The binding site on small ribosomal subunit protein bS16 mixes nonpolar patches with acidic and basic side chains. A binder has to cover the greasy surface while leaving nearby charges either paired or in contact with water.

The target sequence is: MIKLRLKRFGKKREASFRLVACNSTSRRDGRPLQELGFYNPRTKETRLDAEALRVRLSQGAQPTDAVRFLLEKGGLLEKTVRPAETIGKLKQAAAREAAVKQAAKDAAEAKAAAANESDDSGTDSTES

The starting design, a three-helix minibinder of 64 residues, is: GHESPAERYERAFTALVRILEERDYESHEEAMRRVLRIAEDNADAEDIQYLAARVLRRIEREAQ

The predicted pose of the binder on its target:
Amino acid sequence: MIKLRLKRFGKKREASFRLVACNSTSRRDGRPLQELGFYNPRTKETRLDAEALRVRLSQGAQPTDAVRFLLEKGGLLEKTVRPAETIGKLKQAAAREAAVKQAAKDAAEAKAAAANESDDSGTDSTES
Amino acid sequence: GHESPAERYERAFTALVRILEERDYESHEEAMRRVLRIAEDNADAEDIQYLAARVLRRIEREAQ
């Protein structure tokens, strides 16, 4: 089975990526069967060998999720994700979870403060 | 330390790819929070929004 994946190149903090075809049984650091594209995230320069990619896809090559991103951006595959819906749904779920944790924290602090208040009734933080 | 928009974009893209391809996280909750933060910090970058959404969808499916 042929896999399409990104291989990272470039300097630390100046990463670039090559889109390669490799055998699914090959080691990750093995030589690729074919170089099919390039992406530089700093410049956003994108080069896709569309004809070679279409051939590989027609032969059943399996793109990784990171490669699918580039193929969808380049129009070689249909976009299957709606960012506003996906991100919004999960942000809302995260906000609800955070609110629950904060409410639990506030309740615990109120309980601790009430306990301290019964022991420390002479404290006055208000300045006159 | 002033970070340019291009440097911020590159850092965000690379972080998302590492999360996605190398599973650079210890839990799905951690990964989701990091991805959402990356998306918020890069709200003006349509490509980061799309990639972040792909990562979130994959993590959500794995948690199911």

All structures and outcomes here come from computational predictions of the interface, not from measurements. Each variant introduces its replacements into the best binder so far, called the running best.

## Variant 1: Positions 10, 33, 53 and 57

With Glu10→Asp + Arg33→His + Ala53→Phe + Arg57→Tyr, the predicted interaction is essentially undisturbed. Binder positions 10 and 57 lose hydrogen bonds to the target backbone at Ala15 and Thr80, while the larger Phe53 reaches target Val81 and Lys89. Gains may offset losses, and the starting design stays.

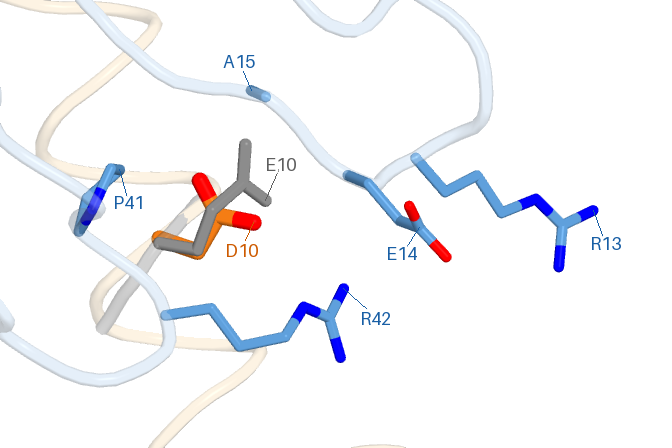
Glu10→Asp beside target Arg13, Pro41 and Arg42, with the old side chain gray, the new one orange and target residues blue. These views use one predicted model apiece and draw its polar contacts as dashes; the text goes by what most predictions agree on, which may be fewer bonds.

## Variant 2: Position 54

Of the running best and the Arg54→Met variant, the better predicted binder is the variant. In helix 3, the arginine forms salt bridges with target Asp65 and Glu72 but sits near the positive Arg68. Methionine gives up those bridges and rests against target Asp65, Arg68, Phe69 and Val81. Nonpolar packing without charge repulsion probably suits this spot better. Met54 is carried forward.

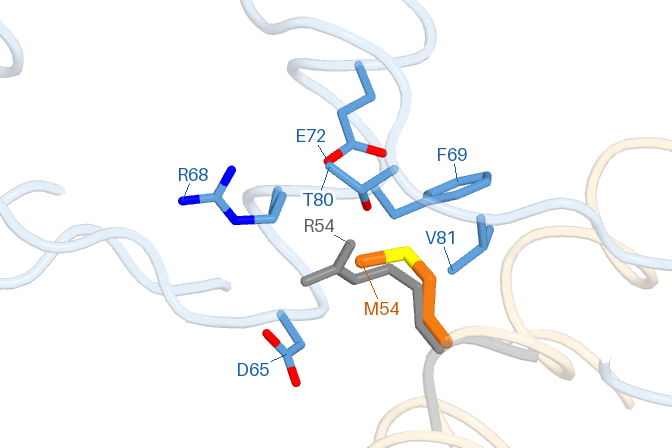
Arg54→Met among target Asp65, Arg68, Phe69, Glu72 and Val81.

## Variant 3: Positions 14, 36, 47 and 58

Thr14→Phe + Leu36→Tyr + Asp47→Trp + Arg58→His appears strongly detrimental to predicted binding. The larger rings add packing, but binder positions 47 and 58 lose their salt bridges to target Lys73 and Asp65. Bulk may be a poor substitute for charge pairing here, though no single replacement can be blamed.

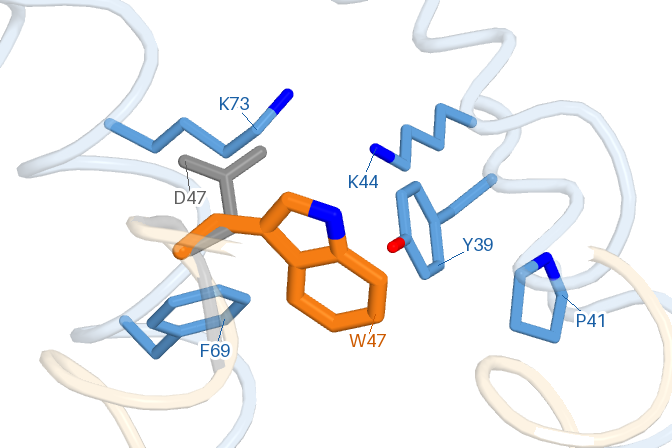
Asp47→Trp beside target Lys44, Phe69 and Lys73.

## Variant 4: Positions 14, 45, 54 and 58

Due to Thr14→Ser + Ala45→Ser + Met54→Arg + Arg58→Ser, the modelled interaction is undermined. Binder Arg54 recovers its salt bridges along with its uncomfortable proximity to target Arg68, and Ser58 only grazes target Asp65. This agrees with variant 2, although the other replacements may contribute.

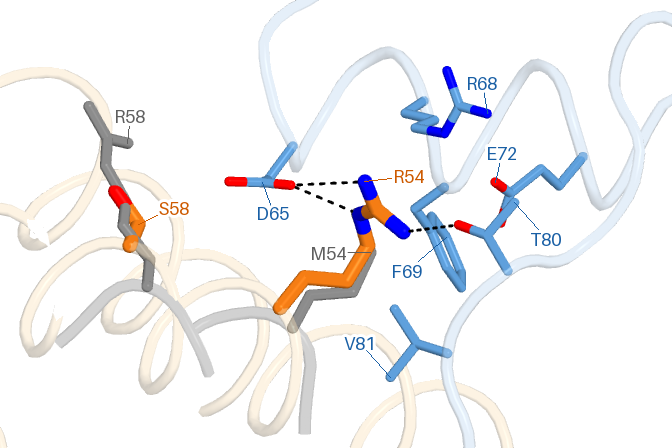
Met54→Arg + Arg58→Ser near target Asp65, Arg68 and Glu72.

## Variant 5: Position 53

Between the running best and the Ala53→Ser variant, neither is predicted to bind better. Serine keeps alanine's contacts with target Val81, Pro83 and Thr86, suggesting that there is room for a small hydroxyl group. Alanine stays.

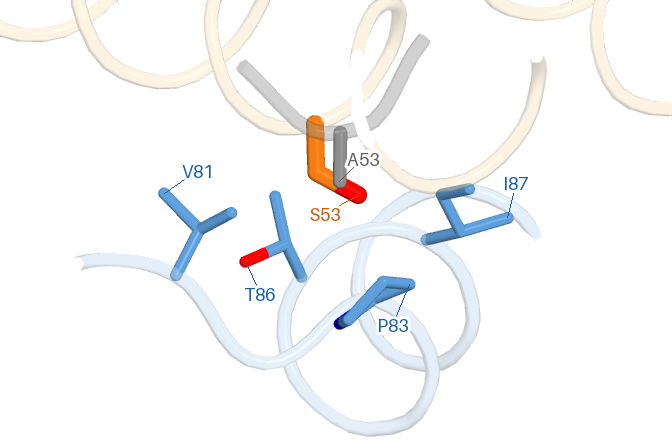
Ala53→Ser against target Val81, Pro83 and Thr86.

## Variant 6: Position 50

Tyr50→Arg appears inconsequential for predicted binding and is not kept. The tyrosine hydrogen-bonds to target Glu72 and the Thr80 backbone. Arginine instead forms a salt bridge with Glu72 and still lies against target Phe69, Lys79 and Pro83. The new pairing may offset the lost bonds and the like charge on Lys79.

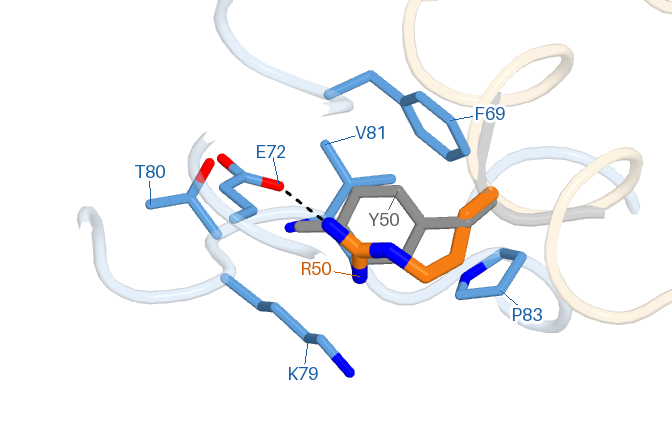
Tyr50→Arg among target Phe69, Glu72, Lys79 and Pro83.

## Variant 7: Positions 7, 47, 58 and 60

Due to Glu7→Tyr + Asp47→Gln + Arg58→Asn + Glu60→Leu, the computed interaction is severely undermined. Each replacement removes a charge, breaking the salt bridges to target Arg42, Lys73, Asp65 and Lys89, respectively. A new hydrogen bond from binder Gln47 to target Tyr39 apparently cannot cover the combined loss.

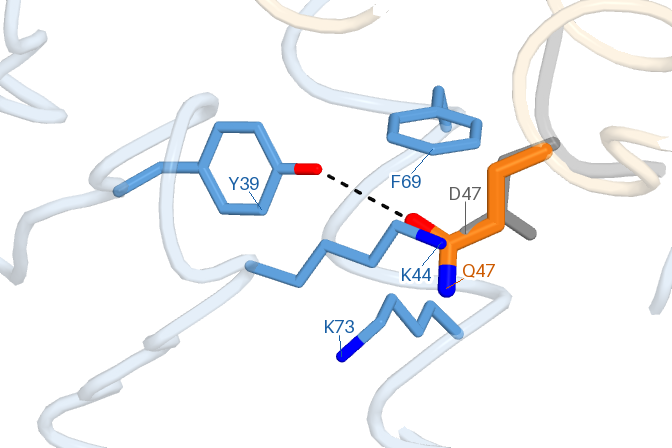
Asp47→Gln beside target Tyr39, Phe69 and Lys73.

## Variant 8: Positions 7, 9, 40 and 54

Of the running best and the Glu7→Trp + Tyr9→Ala + Glu40→Tyr + Met54→His variant, the running best is the better predicted binder. Binder Ala9 has no hydroxyl to bond with target Tyr39, and Trp7 has no charge to pair with target Arg42. These losses may outweigh the hydrogen bond that binder His54 gains to target Glu72.

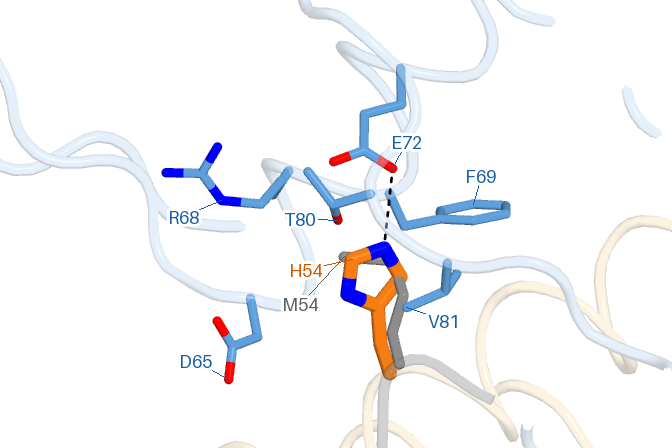
Met54→His among target Arg68, Phe69, Glu72 and Val81.

## Variant 9: Position 10

Glu10→Phe appears to matter little for computed binding. In helix 1, the glutamate pairs with target Arg42 and hydrogen-bonds to the Ala15 backbone. The ring does neither, but spreads across target Arg13, Glu14, Ala15, Pro41 and Arg42, so broader packing plausibly compensates. Glutamate stays.

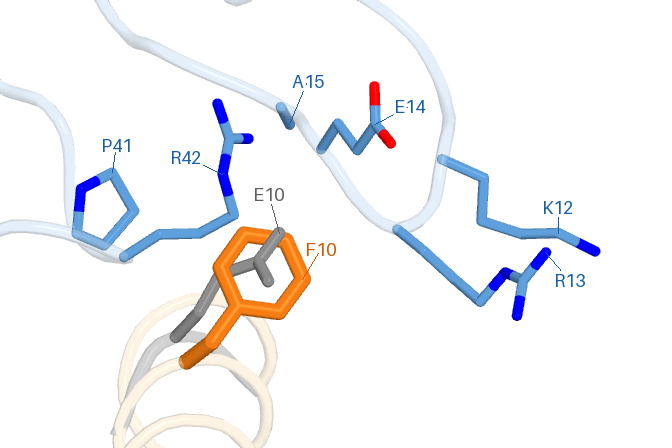
Glu10→Phe beside target Arg13, Glu14, Ala15, Pro41 and Arg42.

## Variant 10: Positions 6, 9, 49 and 60

With Ala6→Ile + Tyr9→Phe + Gln49→Asn + Glu60→Gln, the predicted interaction is weakened. Binder Phe9 still meets target Pro41 and Lys44 but loses the hydrogen bond to Tyr39. Salt bridges to target Lys89 and Arg42 also disappear. Since much of the packing survives, the missing polar contacts are a likely cause.

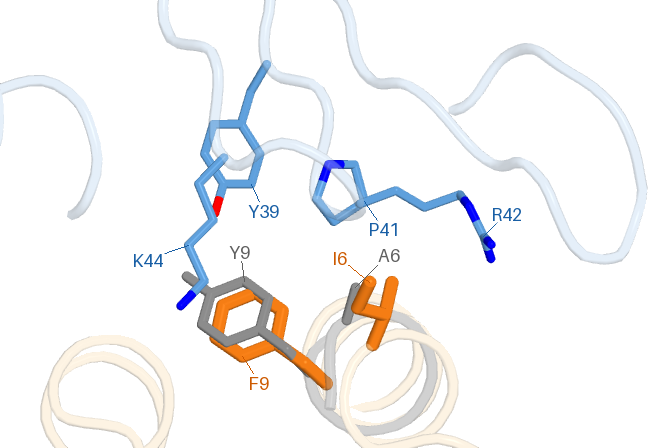
Tyr9→Phe + Ala6→Ile near target Tyr39, Pro41, Arg42 and Lys44.

## Variant 11: Positions 15, 33, 51 and 55

Between the running best and the Ala15→Gly + Arg33→Ala + Leu51→Phe + Val55→Thr variant, the variant is expected to bind better. Leucine at binder position 51 meets only target Phe69, whereas phenylalanine also reaches Ala66. The other replaced residues make no consistent contact, so the ring is the likeliest contributor, though indirect effects remain possible. Elsewhere, binder Met32 meets target Leu90, and binder Tyr50 regains a hydrogen bond to the target's Val81 backbone. All four replacements are carried forward.

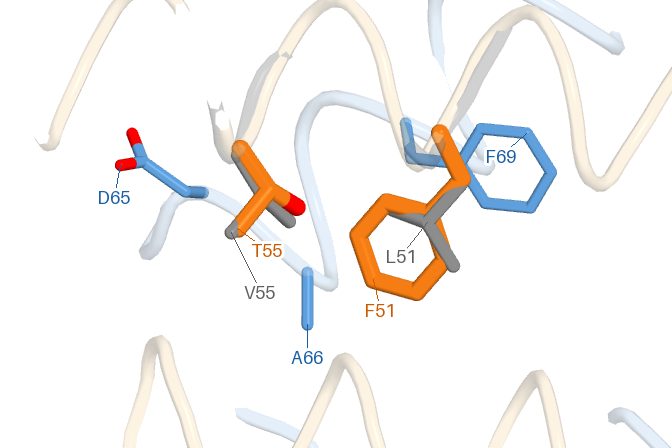
Leu51→Phe + Val55→Thr near target Asp65, Ala66 and Phe69.

## Variant 12: Positions 6, 21, 39 and 40

Ala6→Ile + Glu21→Gln + Ala39→Gly + Glu40→Asp appears highly detrimental to modelled binding, and the binder docks differently. Its Glu21 hydrogen-bonds to target Thr64 and the Ala66 backbone, whereas Gln21 lies against target Ala84. Losing that anchor, or loosening helix 2 with glycine, could underlie the shift.

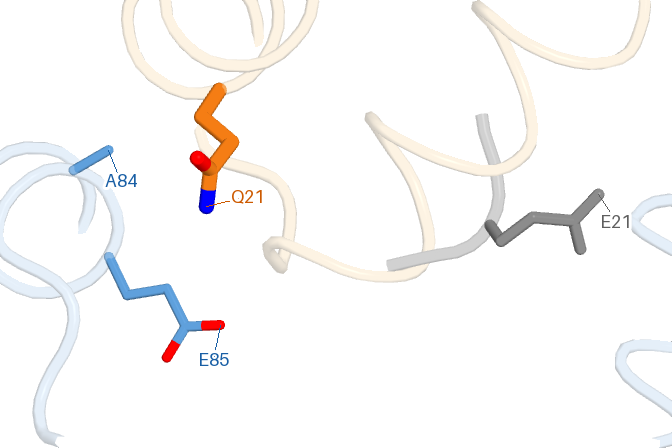
Glu21→Gln near target Ala84 and Glu85, with the earlier binder laid onto the variant's pose.

## Variant 13: Positions 14, 26, 28 and 40

Due to Thr14→Ser + Glu26→Gly + His28→Asp + Glu40→Asp, the predicted interaction is undermined. None of the original residues has much contact with the target, and binder Asp40 even gains a salt bridge to target Lys91. Some packing against target Arg13 and Val81 is lost elsewhere, but the contacts do not clearly explain the result.

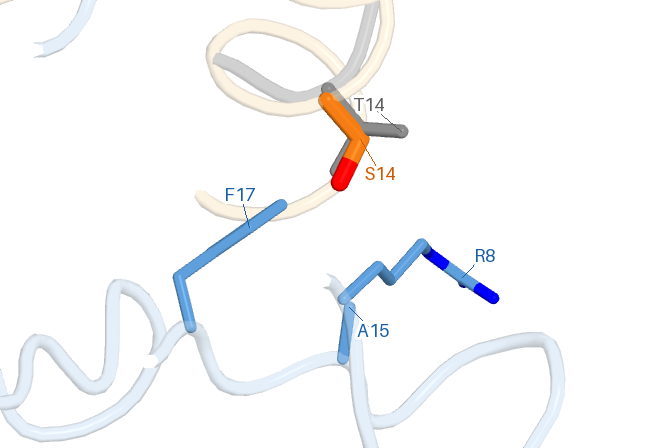
Thr14→Ser near target Arg8, Ala15 and Phe17.

## Variant 14: Positions 10, 13, 39 and 50

Of the running best and the Glu10→Arg + Phe13→Gln + Ala39→Arg + Tyr50→Phe variant, the running best is by far the better predicted binder. The variant cannot be placed reliably, so any explanation is inferred from the old contacts. Binder Phe13 covers target Leu6, Phe17, Tyr39, Pro41 and Phe69, a patch ill suited to polar glutamine. Binder Arg10 would face target Arg13 and Arg42, and Phe50 lacks tyrosine's hydrogen-bonding hydroxyl.

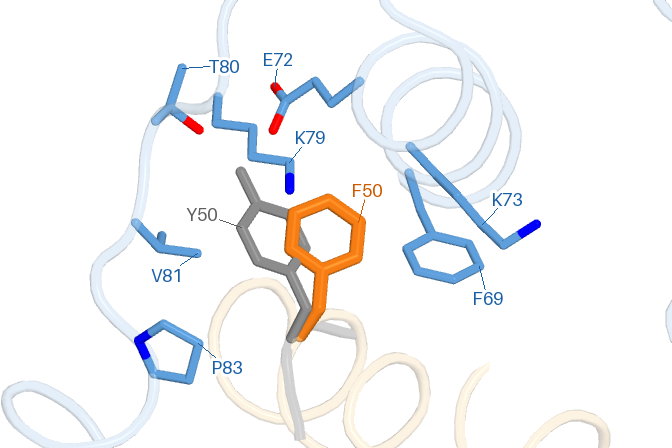
Tyr50→Phe near target Glu72, Thr80 and Val81, with the variant laid onto the earlier design's pose.

## Variant 15: Position 51

Phe51→Met appears detrimental to predicted binding. Like leucine before it, methionine touches target Phe69 but misses Ala66, and binder Tyr50 loses its bond to the target's Val81 backbone. This lone replacement supports the inference that a broad ring fits here better than a flexible nonpolar chain.

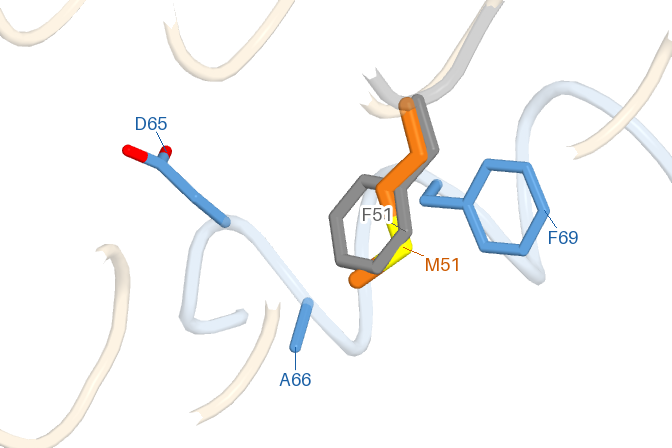
Phe51→Met beside target Asp65, Ala66 and Phe69.

## Variant 16: Positions 9, 13, 21 and 57

With Tyr9→Gln + Phe13→Ile + Glu21→Asp + Arg57→Thr, the computed interaction is weakened. Binder Asp21 preserves the bonds to target Thr64 and Ala66, so the cost probably lies elsewhere. Binder Ile13 no longer reaches target Leu6, Phe17 or Phe69, while binder Gln9 and Thr57 lose the hydrogen bonds to target Tyr39 and Thr80.

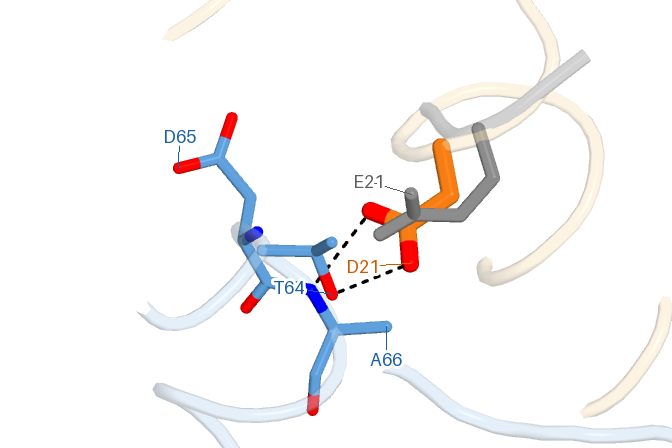
Glu21→Asp beside target Thr64, Asp65 and Ala66.

## The resulting design

The overall best is variant 11, which carries Ala15→Gly + Arg33→Ala + Leu51→Phe + Arg54→Met + Val55→Thr. Its interface is modelled with confidence, and it is predicted to bind far better than the start.

Its sequence is: GHESPAERYERAFTGLVRILEERDYESHEEAMARVLRIAEDNADAEDIQYFAAMTLRRIEREAQ

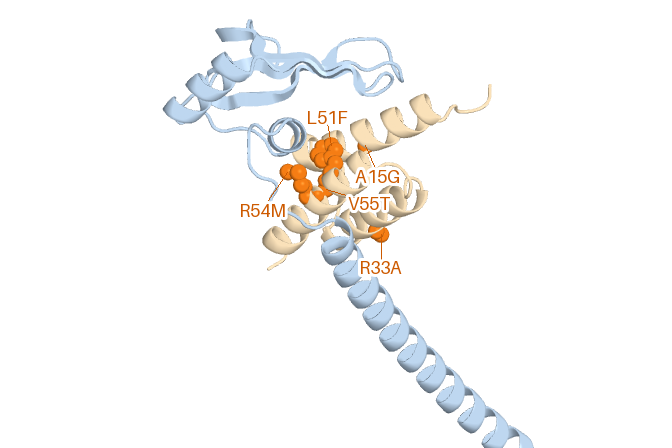
The whole final complex, with the target pale blue, the binder pale orange and side chains that differ from the start as orange spheres.

The predictions favor a nonpolar centre around target Phe69. The clearest evidence is on binder helix 3, where single replacements favor phenylalanine over methionine at position 51 and methionine over arginine at 54. On helix 1, Phe13 seems to complete this centre, though it is only ever replaced alongside other residues.

Around the centre, the predictions favor matched polar partners: binder Tyr9 with target Tyr39, an acid at binder position 21 with target Thr64, and binder Asp47 with target Lys73. This evidence also comes from combined replacements. The salt bridges from binder Glu7 and Arg58 each vanish in a variant that fares about the same, so neither seems essential alone. Binder position 10 tolerates phenylalanine, 50 tolerates arginine, and 53 tolerates serine.

The predictions argue against placing a positive charge at binder position 54 next to target Arg68, giving up the central aromatic rings, or removing several salt bridges at once, even in exchange for more packing.